Interviewer: What is the target, and where does the binder sit?

Designer: It is a uracil DNA glycosylase superfamily protein from Alphaproteobacteria. The site is mainly a helix near the end of the sequence and the short loop after it, faced by a helical minibinder of 77 residues. All structures and binding outcomes here are computed predictions, not measurements.

Interviewer: The target sequence is: MFSLDRSLLPAANQFLADLDTQWRAATGLNNRADYSINYSPICPCPLMVLGLNPGGSADNFKLVDVAAGGSEYIEGYGPTSQNIGRLLQLTLGVSSPEGIRTVQGSNVIWRRSPNMQSLGIRVPVAAKETAPHLARLISYIGPRAILFGGKAAYDAFLGAHKARVVTQGETILGPNGSSQAVYFGHSALSLPYLSGNVEAFIVLHPSKGLRDPAVNRLKFHFARLFTA

The starting binder is: SLSIVDKAVALYVVAKKYVNSDELVQIYLDFIVKYHLAKTEEERRKAFDDLAEDVKKFFRKNGVSTKVVDDFVEKHQ

In silico complex, binder last:
Amino acid sequence: MFSLDRSLLPAANQFLADLDTQWRAATGLNNRADYSINYSPICPCPLMVLGLNPGGSADNFKLVDVAAGGSEYIEGYGPTSQNIGRLLQLTLGVSSPEGIRTVQGSNVIWRRSPNMQSLGIRVPVAAKETAPHLARLISYIGPRAILFGGKAAYDAFLGAHKARVVTQGETILGPNGSSQAVYFGHSALSLPYLSGNVEAFIVLHPSKGLRDPAVNRLKFHFARLFTA
Amino acid sequence: SLSIVDKAVALYVVAKKYVNSDELVQIYLDFIVKYHLAKTEEERRKAFDDLAEDVKKFFRKNGVSTKVVDDFVEKHQ
């Protein structure tokens, strides 16, 4: 479904190099272990995945070689990346990992931290710092849909990107609604930097497992959006 | 062999090639809710049977032969 055309890699790699240079200049971050921009080759794709921020410490993370065509959702070592890869193959109905290779993964915050407490910057501030650079990435990818790995990522994105909720779709909450695990969310968003609306989907963070009601809804919506 | 949801999604992909409208989308959203609320496999199969009938009604309303739906259901028994 979203296979890599390797002839696009030179342009993708040039875009990443320019984006990385601007991000480093804006933030003063000079060690690539301190942040991550993307988890797959930067090619136009109708589906993106956004988490809140990259995990792990600078001393013990591994990255796939996206410049060579690598995807964390296929070749990645971490359980979060592997769970996202399984979710994508299942919900897109693909029989091979190659069918998800260009699904772009990023985060609302590019600064790496082992946990939110060690980030050292408040989430809204870090998301606003990242927003102009992530907006350039999103504009280049041109997604019809963004899958958010958790409500925290979705909320941080709305605030930092000045997203307007055009349509509020279905929401499924966890058993204690006042403590508000969002098992599934769906909305349509208007973004200042895209000409059309983008559909937003919320699932639990992949480390918290997959919920059948969310999986089944994504199977339908992805068939609706991504099949002719 | 496909699960009931996978059969429903496969039928949606087929059906939208003939008539793609918001009414067809609503038919499938109603199916997903029925499926989610079902407590037995018999109720899940009934939800699929109702979906197939609703798609046939939708096709008739739009002047499309229901044979495509009948053939799909027979193929995926």

The first trial pairs V5A with I32V. What do those binder residues touch, and what happens?

Designer: V5, on helix 1, rests against the target's N216, and I32, on helix 2, against its R217. The variant is expected to be a much weaker binder, and no reliable complex emerges. Both substitutions shorten a hydrophobic side chain, which may loosen the packing, but their effects cannot be separated.

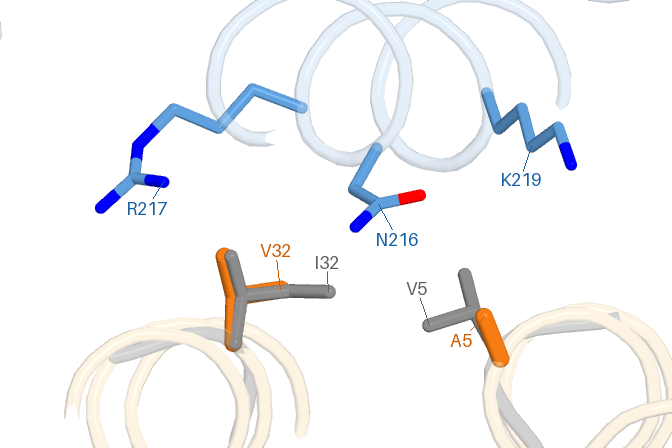
V5A and I32V overlaid on the earlier pose near target N216, R217 and K219, with old side chains gray, new ones orange and target residues blue. The close-ups each come from a single predicted structure, whose polar contacts are dashed; some don't hold up in repeat predictions, and the text doesn't count them.

Interviewer: Each trial builds on the best design so far, the parent sequence, which is still the start. What about K16R with I32M?

Designer: The binder's K16 hydrogen-bonds to the target backbone at R224 and T227, while I32 meets R217. This pair is expected to give a far weaker binder. Methionine keeps the R217 contact and adds a backbone hydrogen bond, but arginine loses T227, and the binder's Y12 leaves target A223. That casts suspicion on K16R without isolating it.

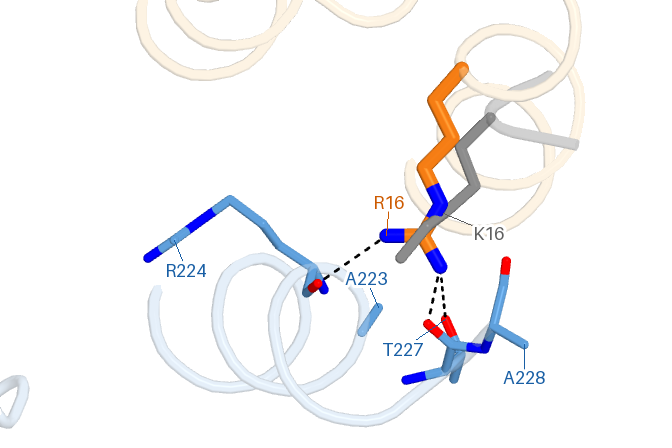
K16R beside target A223, R224, T227 and A228.

Interviewer: And A52V?

Designer: A52, on the binder's helix 3, has no consistent contact with the target. With valine there, the design is expected to be a stronger binder, and it becomes the parent sequence. Valine makes no consistent contact either, so the interface does not explain the gain.

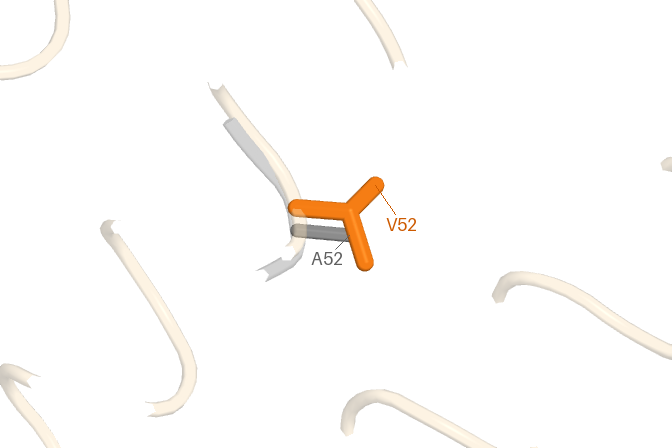
A52V, with no target residue near enough to be drawn.

Interviewer: What comes of H36N together with A47V?

Designer: H36, on helix 2, lies against the target's P213 and R217, whereas A47, on helix 3, has no steady partner there. The result is expected to be a stronger binder, and both substitutions are carried forward. N36 keeps P213 and hydrogen-bonds to target N216, while V47 makes no regular contact. The binder's V13 and K16 also gain packing against T227, and I32 against F220. A compact amide may suit this polar spot, though neither substitution can take sole credit.

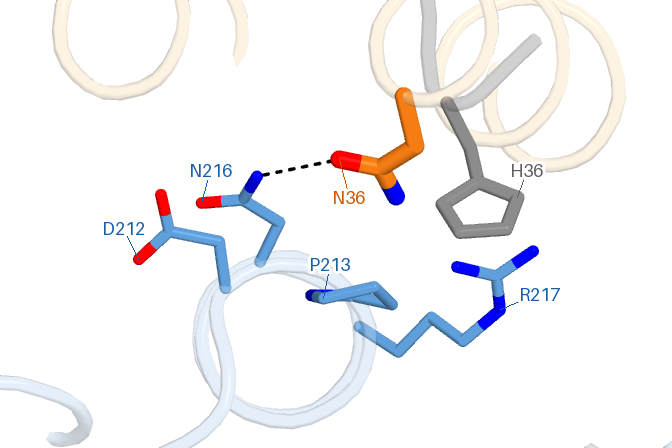
H36N among target D212, P213, N216 and R217.

Interviewer: How does Y12E fare?

Designer: The binder's Y12 spans target F220, A223 and R224. Glutamate is expected to make it a much weaker binder, with no dependable placement on the target. A short, charged side chain probably cannot replace a broad ring against that largely nonpolar surface, even with an arginine nearby.

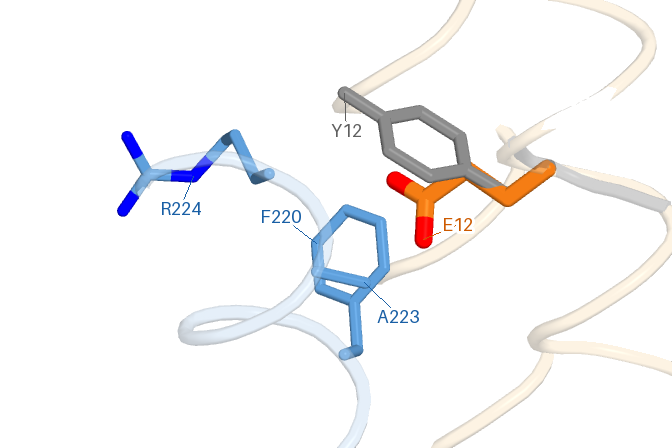
Y12E overlaid on the earlier pose, with target F220, A223 and R224.

Interviewer: What about K16D combined with V25F?

Designer: In the parent sequence, K16 hydrogen-bonds to the target backbone at A223, R224 and T227, with a further hydrogen bond and packing at T227. The binder's V25 touches F220 and R224. A far weaker binder is expected, and its bound arrangement is uncertain. Aspartate cannot donate hydrogen bonds to backbone carbonyls, and phenylalanine may crowd the valine's space. Either could be responsible.

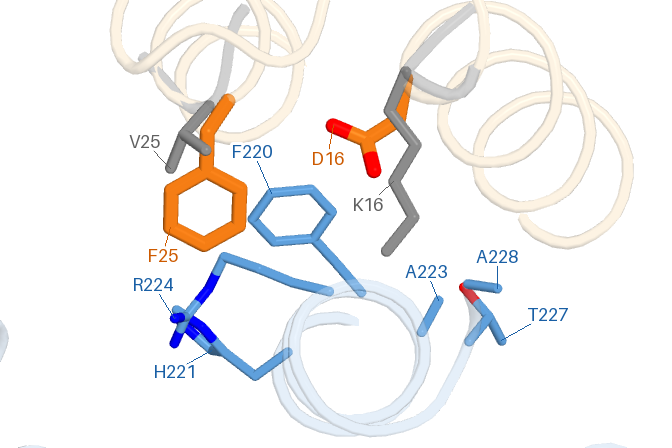
K16D and V25F overlaid on the earlier pose near target F220, A223, R224 and T227.

Interviewer: And K16R on its own?

Designer: It replaces the same lysine, which holds target A223, R224 and T227. The variant is expected to be a much weaker binder. Arginine still bonds to the backbone of A223 and R224 but lets go of T227. The binder's V9 gains F220, while Y12 loses A223 and V13 loses T227. Positive charge alone seems insufficient, and lysine's small tip may fit the end of the target helix better than arginine's wide, flat one.

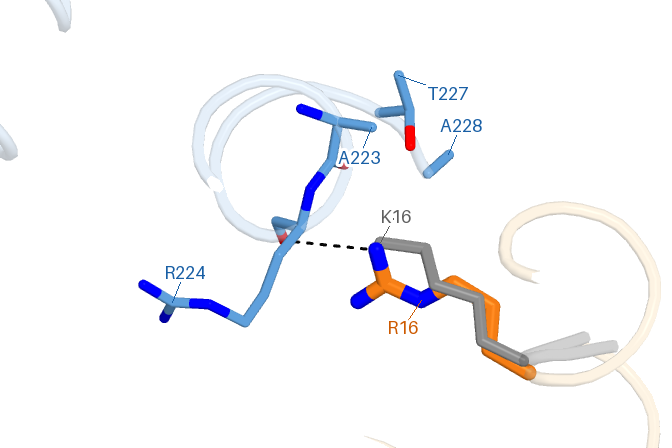
K16R with target A223, R224, T227 and A228.

Interviewer: What happens with Y28R and N36Y?

Designer: The binder's Y28 leans on target F220, and its N36 touches P213 and bonds to N216. Together the substitutions are expected to produce a far weaker binder. No trustworthy complex is available to inspect. Losing a ring beside F220 or adding bulk beside P213 could each be costly.

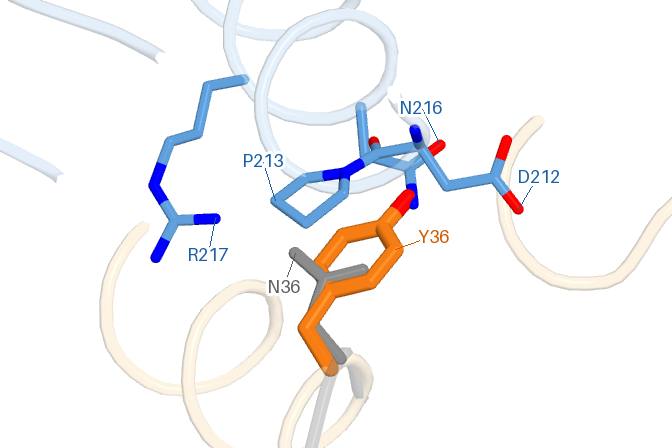
N36Y overlaid on the earlier pose, with target D212, P213, N216 and R217.

Interviewer: How about V5L?

Designer: V5 sits against the target's N216. The leucine version is expected to be a weaker binder, though the drop is less severe. It keeps N216 and also reaches target K219, so the contacts do not account for the loss. Perhaps the longer side chain fits less comfortably.

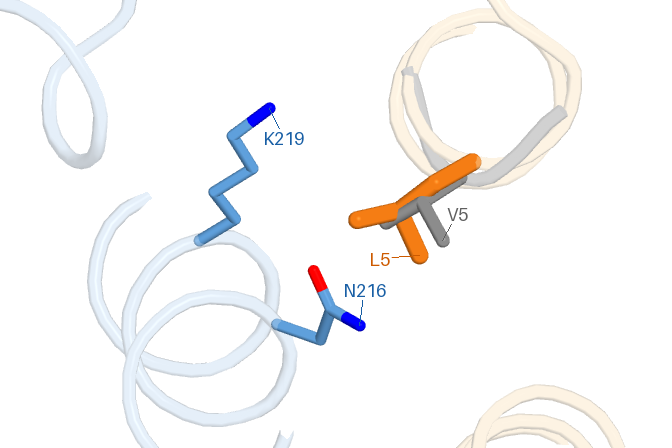
V5L next to target N216 and K219.

Interviewer: What does K16Q do?

Designer: The lysine ties the binder to target A223, R224 and T227. With glutamine, it is expected to be a much weaker binder, and its position on the target is unresolved. Glutamine can donate hydrogen bonds, but it is shorter and neutral, which probably suits the exposed carbonyls at a helix end less well.

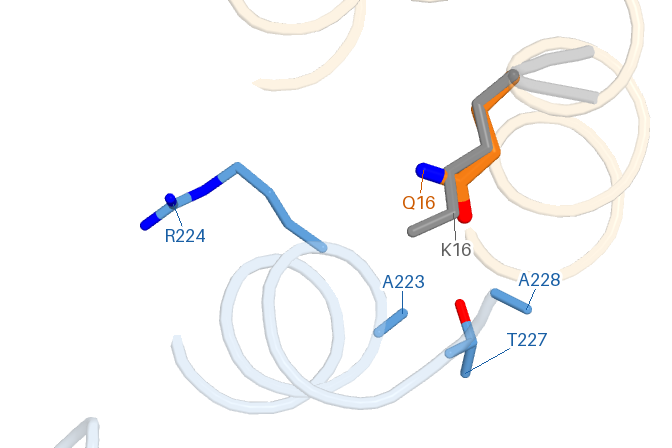
K16Q overlaid on the earlier pose near target A223, R224, T227 and A228.

Interviewer: And V25L?

Designer: V25 nestles against the target's F220 and R224. Here a far weaker binder is expected. Leucine touches both, and the binder's V9 gains F220, but V13 loses T227, and K16 trades its backbone bonds at A223 and R224 for one at A228. The extra length may nudge the binder enough to displace that lysine.

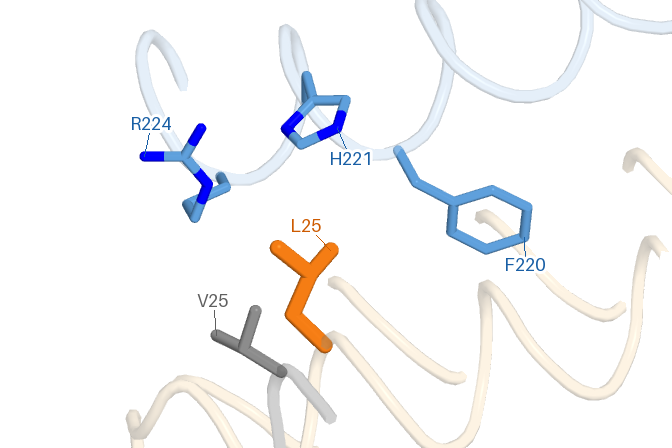
V25L beside target F220, H221 and R224.

Interviewer: What about Y12W with K16M?

Designer: Y12 covers target F220, A223 and R224, and K16 bonds to the adjoining backbone. This variant is expected to be a much weaker binder, and it settles into no convincing complex. Methionine lacks lysine's charge and donor group, and tryptophan may be too large, but the trial does not test either alone.

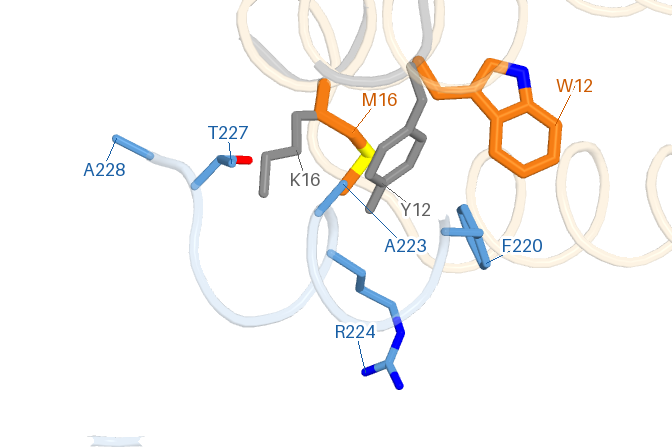
Y12W and K16M overlaid on the earlier pose, with target F220, A223, R224 and T227.

Interviewer: How does I32F turn out?

Designer: I32 contacts the target's R217 and F220. The phenylalanine variant is expected to be a stronger binder and becomes the parent sequence. F32 keeps both contacts and adds N216. Elsewhere in the binder, V9 gains F220, N36 shifts its hydrogen bond from N216 to R217, and V13 loses T227. The ring likely covers this stretch of helix more fully.

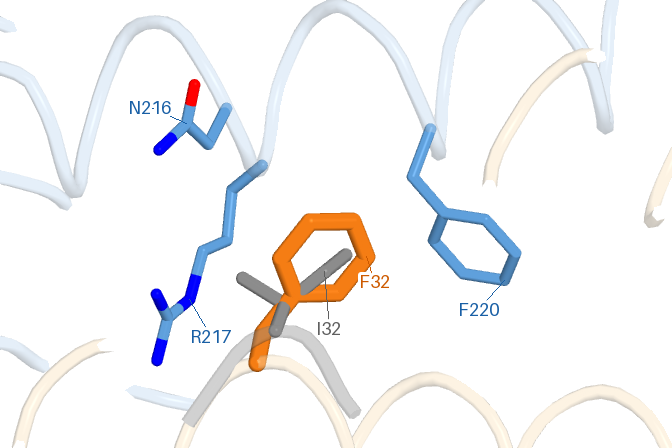
I32F with target N216, R217 and F220.

Interviewer: And N36E?

Designer: N36 now touches target P213 and bonds to R217. With glutamate, the design is expected to be about as strong a binder, so the parent sequence keeps asparagine. E36 retains P213 and forms a salt bridge with R217. The cost of drawing water away from the charges may offset their attraction.

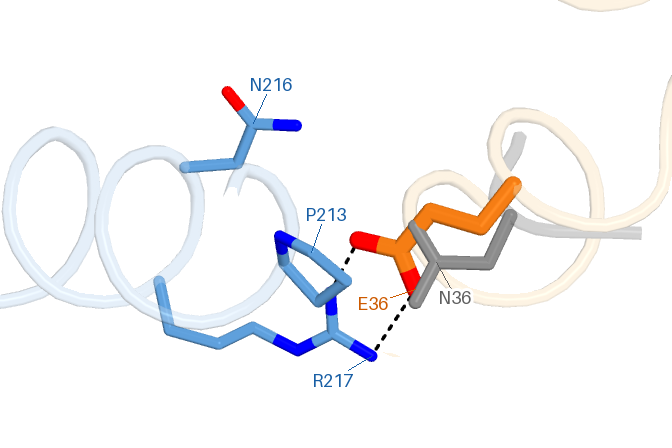
N36E near target P213, N216 and R217.

Interviewer: What follows from Y28I plus F32D?

Designer: Both old rings touch target F220, and F32 also meets N216 and R217. The combination is expected to be a far weaker binder. Both new residues still reach F220, and D32 makes a salt bridge with R217. However, the binder's Y12, V25 and L29 all lose F220, while its A8 and F31 pick it up. The hydrophobic cluster appears to rearrange, at a cost the salt bridge does not repay.

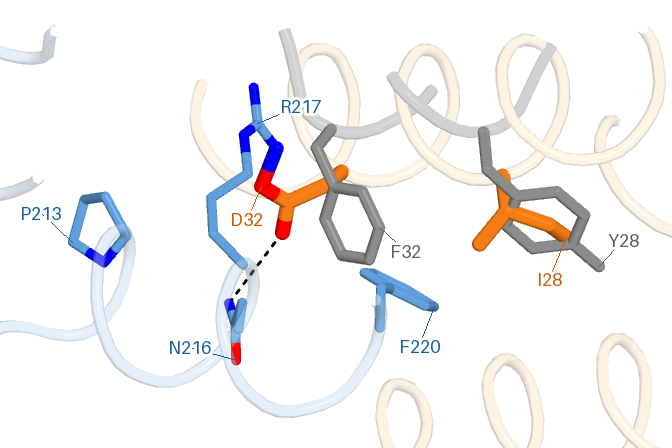
Y28I and F32D with target P213, N216, R217 and F220.

Interviewer: What does K16Q do in this parent sequence?

Designer: K16 still bonds to target A223, R224 and T227. Again, a much weaker binder is expected. This time the contacts can be read: glutamine bonds to T227 and touches A228, but all the backbone bonds are gone, and the binder's Y12 loses A223. That supports the idea that lysine's value lies in gripping the backbone.

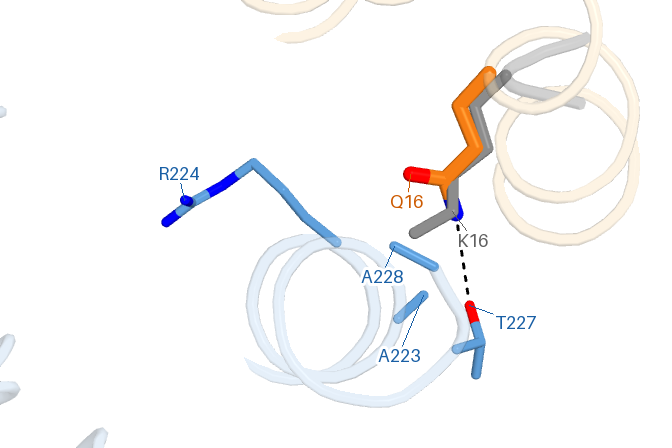
K16Q beside target A223, R224, T227 and A228.

Interviewer: And F32L?

Designer: F32 lies across the target's N216, R217 and F220. Leucine is expected to give a comparable binder, and phenylalanine stays. L32 touches the same residues and adds a backbone hydrogen bond to R217, suggesting that hydrophobic coverage matters more here than aromaticity.

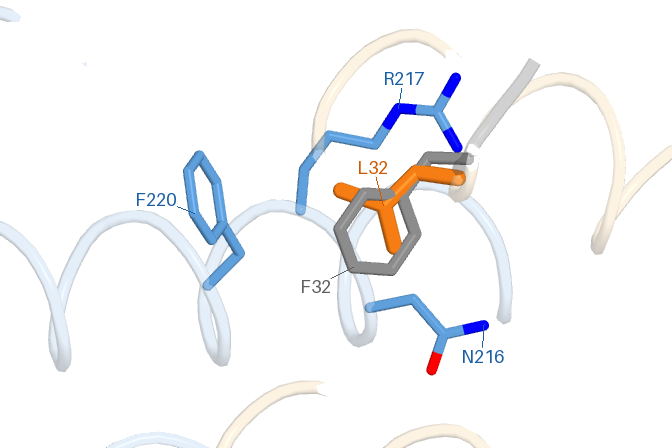
F32L against target N216, R217 and F220.

Interviewer: Which design ranks best overall?

Designer: The one carrying I32F, H36N, A47V and A52V, which is expected to be a much stronger binder than the start and has a confidently predicted interface. Its sequence is: SLSIVDKAVALYVVAKKYVNSDELVQIYLDFFVKYNLAKTEEERRKVFDDLVEDVKKFFRKNGVSTKVVDDFVEKHQ

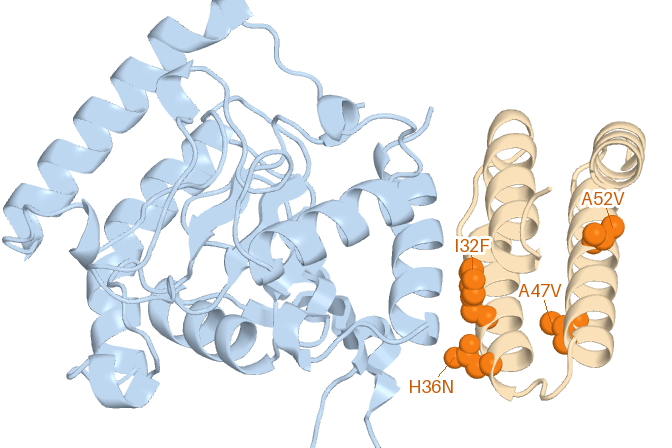
The whole final complex, with the target pale blue, the binder pale orange and side chains that differ from the start as orange spheres.

Interviewer: So what does this target want from a binder?

Designer: The predictions favor a hydrophobic cluster around target F220, built from the binder's V9, Y12, V25, Y28, L29 and either phenylalanine or leucine at 32. They also favor lysine at binder position 16, bonding to the backbone where the target helix ends. At 36, asparagine and glutamate serve about equally beside target R217. The binder's D6 pairs with target K219, though no trial varies it, and the valines on helix 3 are retained without an evident interface role.

The things to avoid, on these predictions, are replacing K16, even with arginine, putting charged residues into the cluster around F220, and enlarging the valines at binder positions 5 and 25.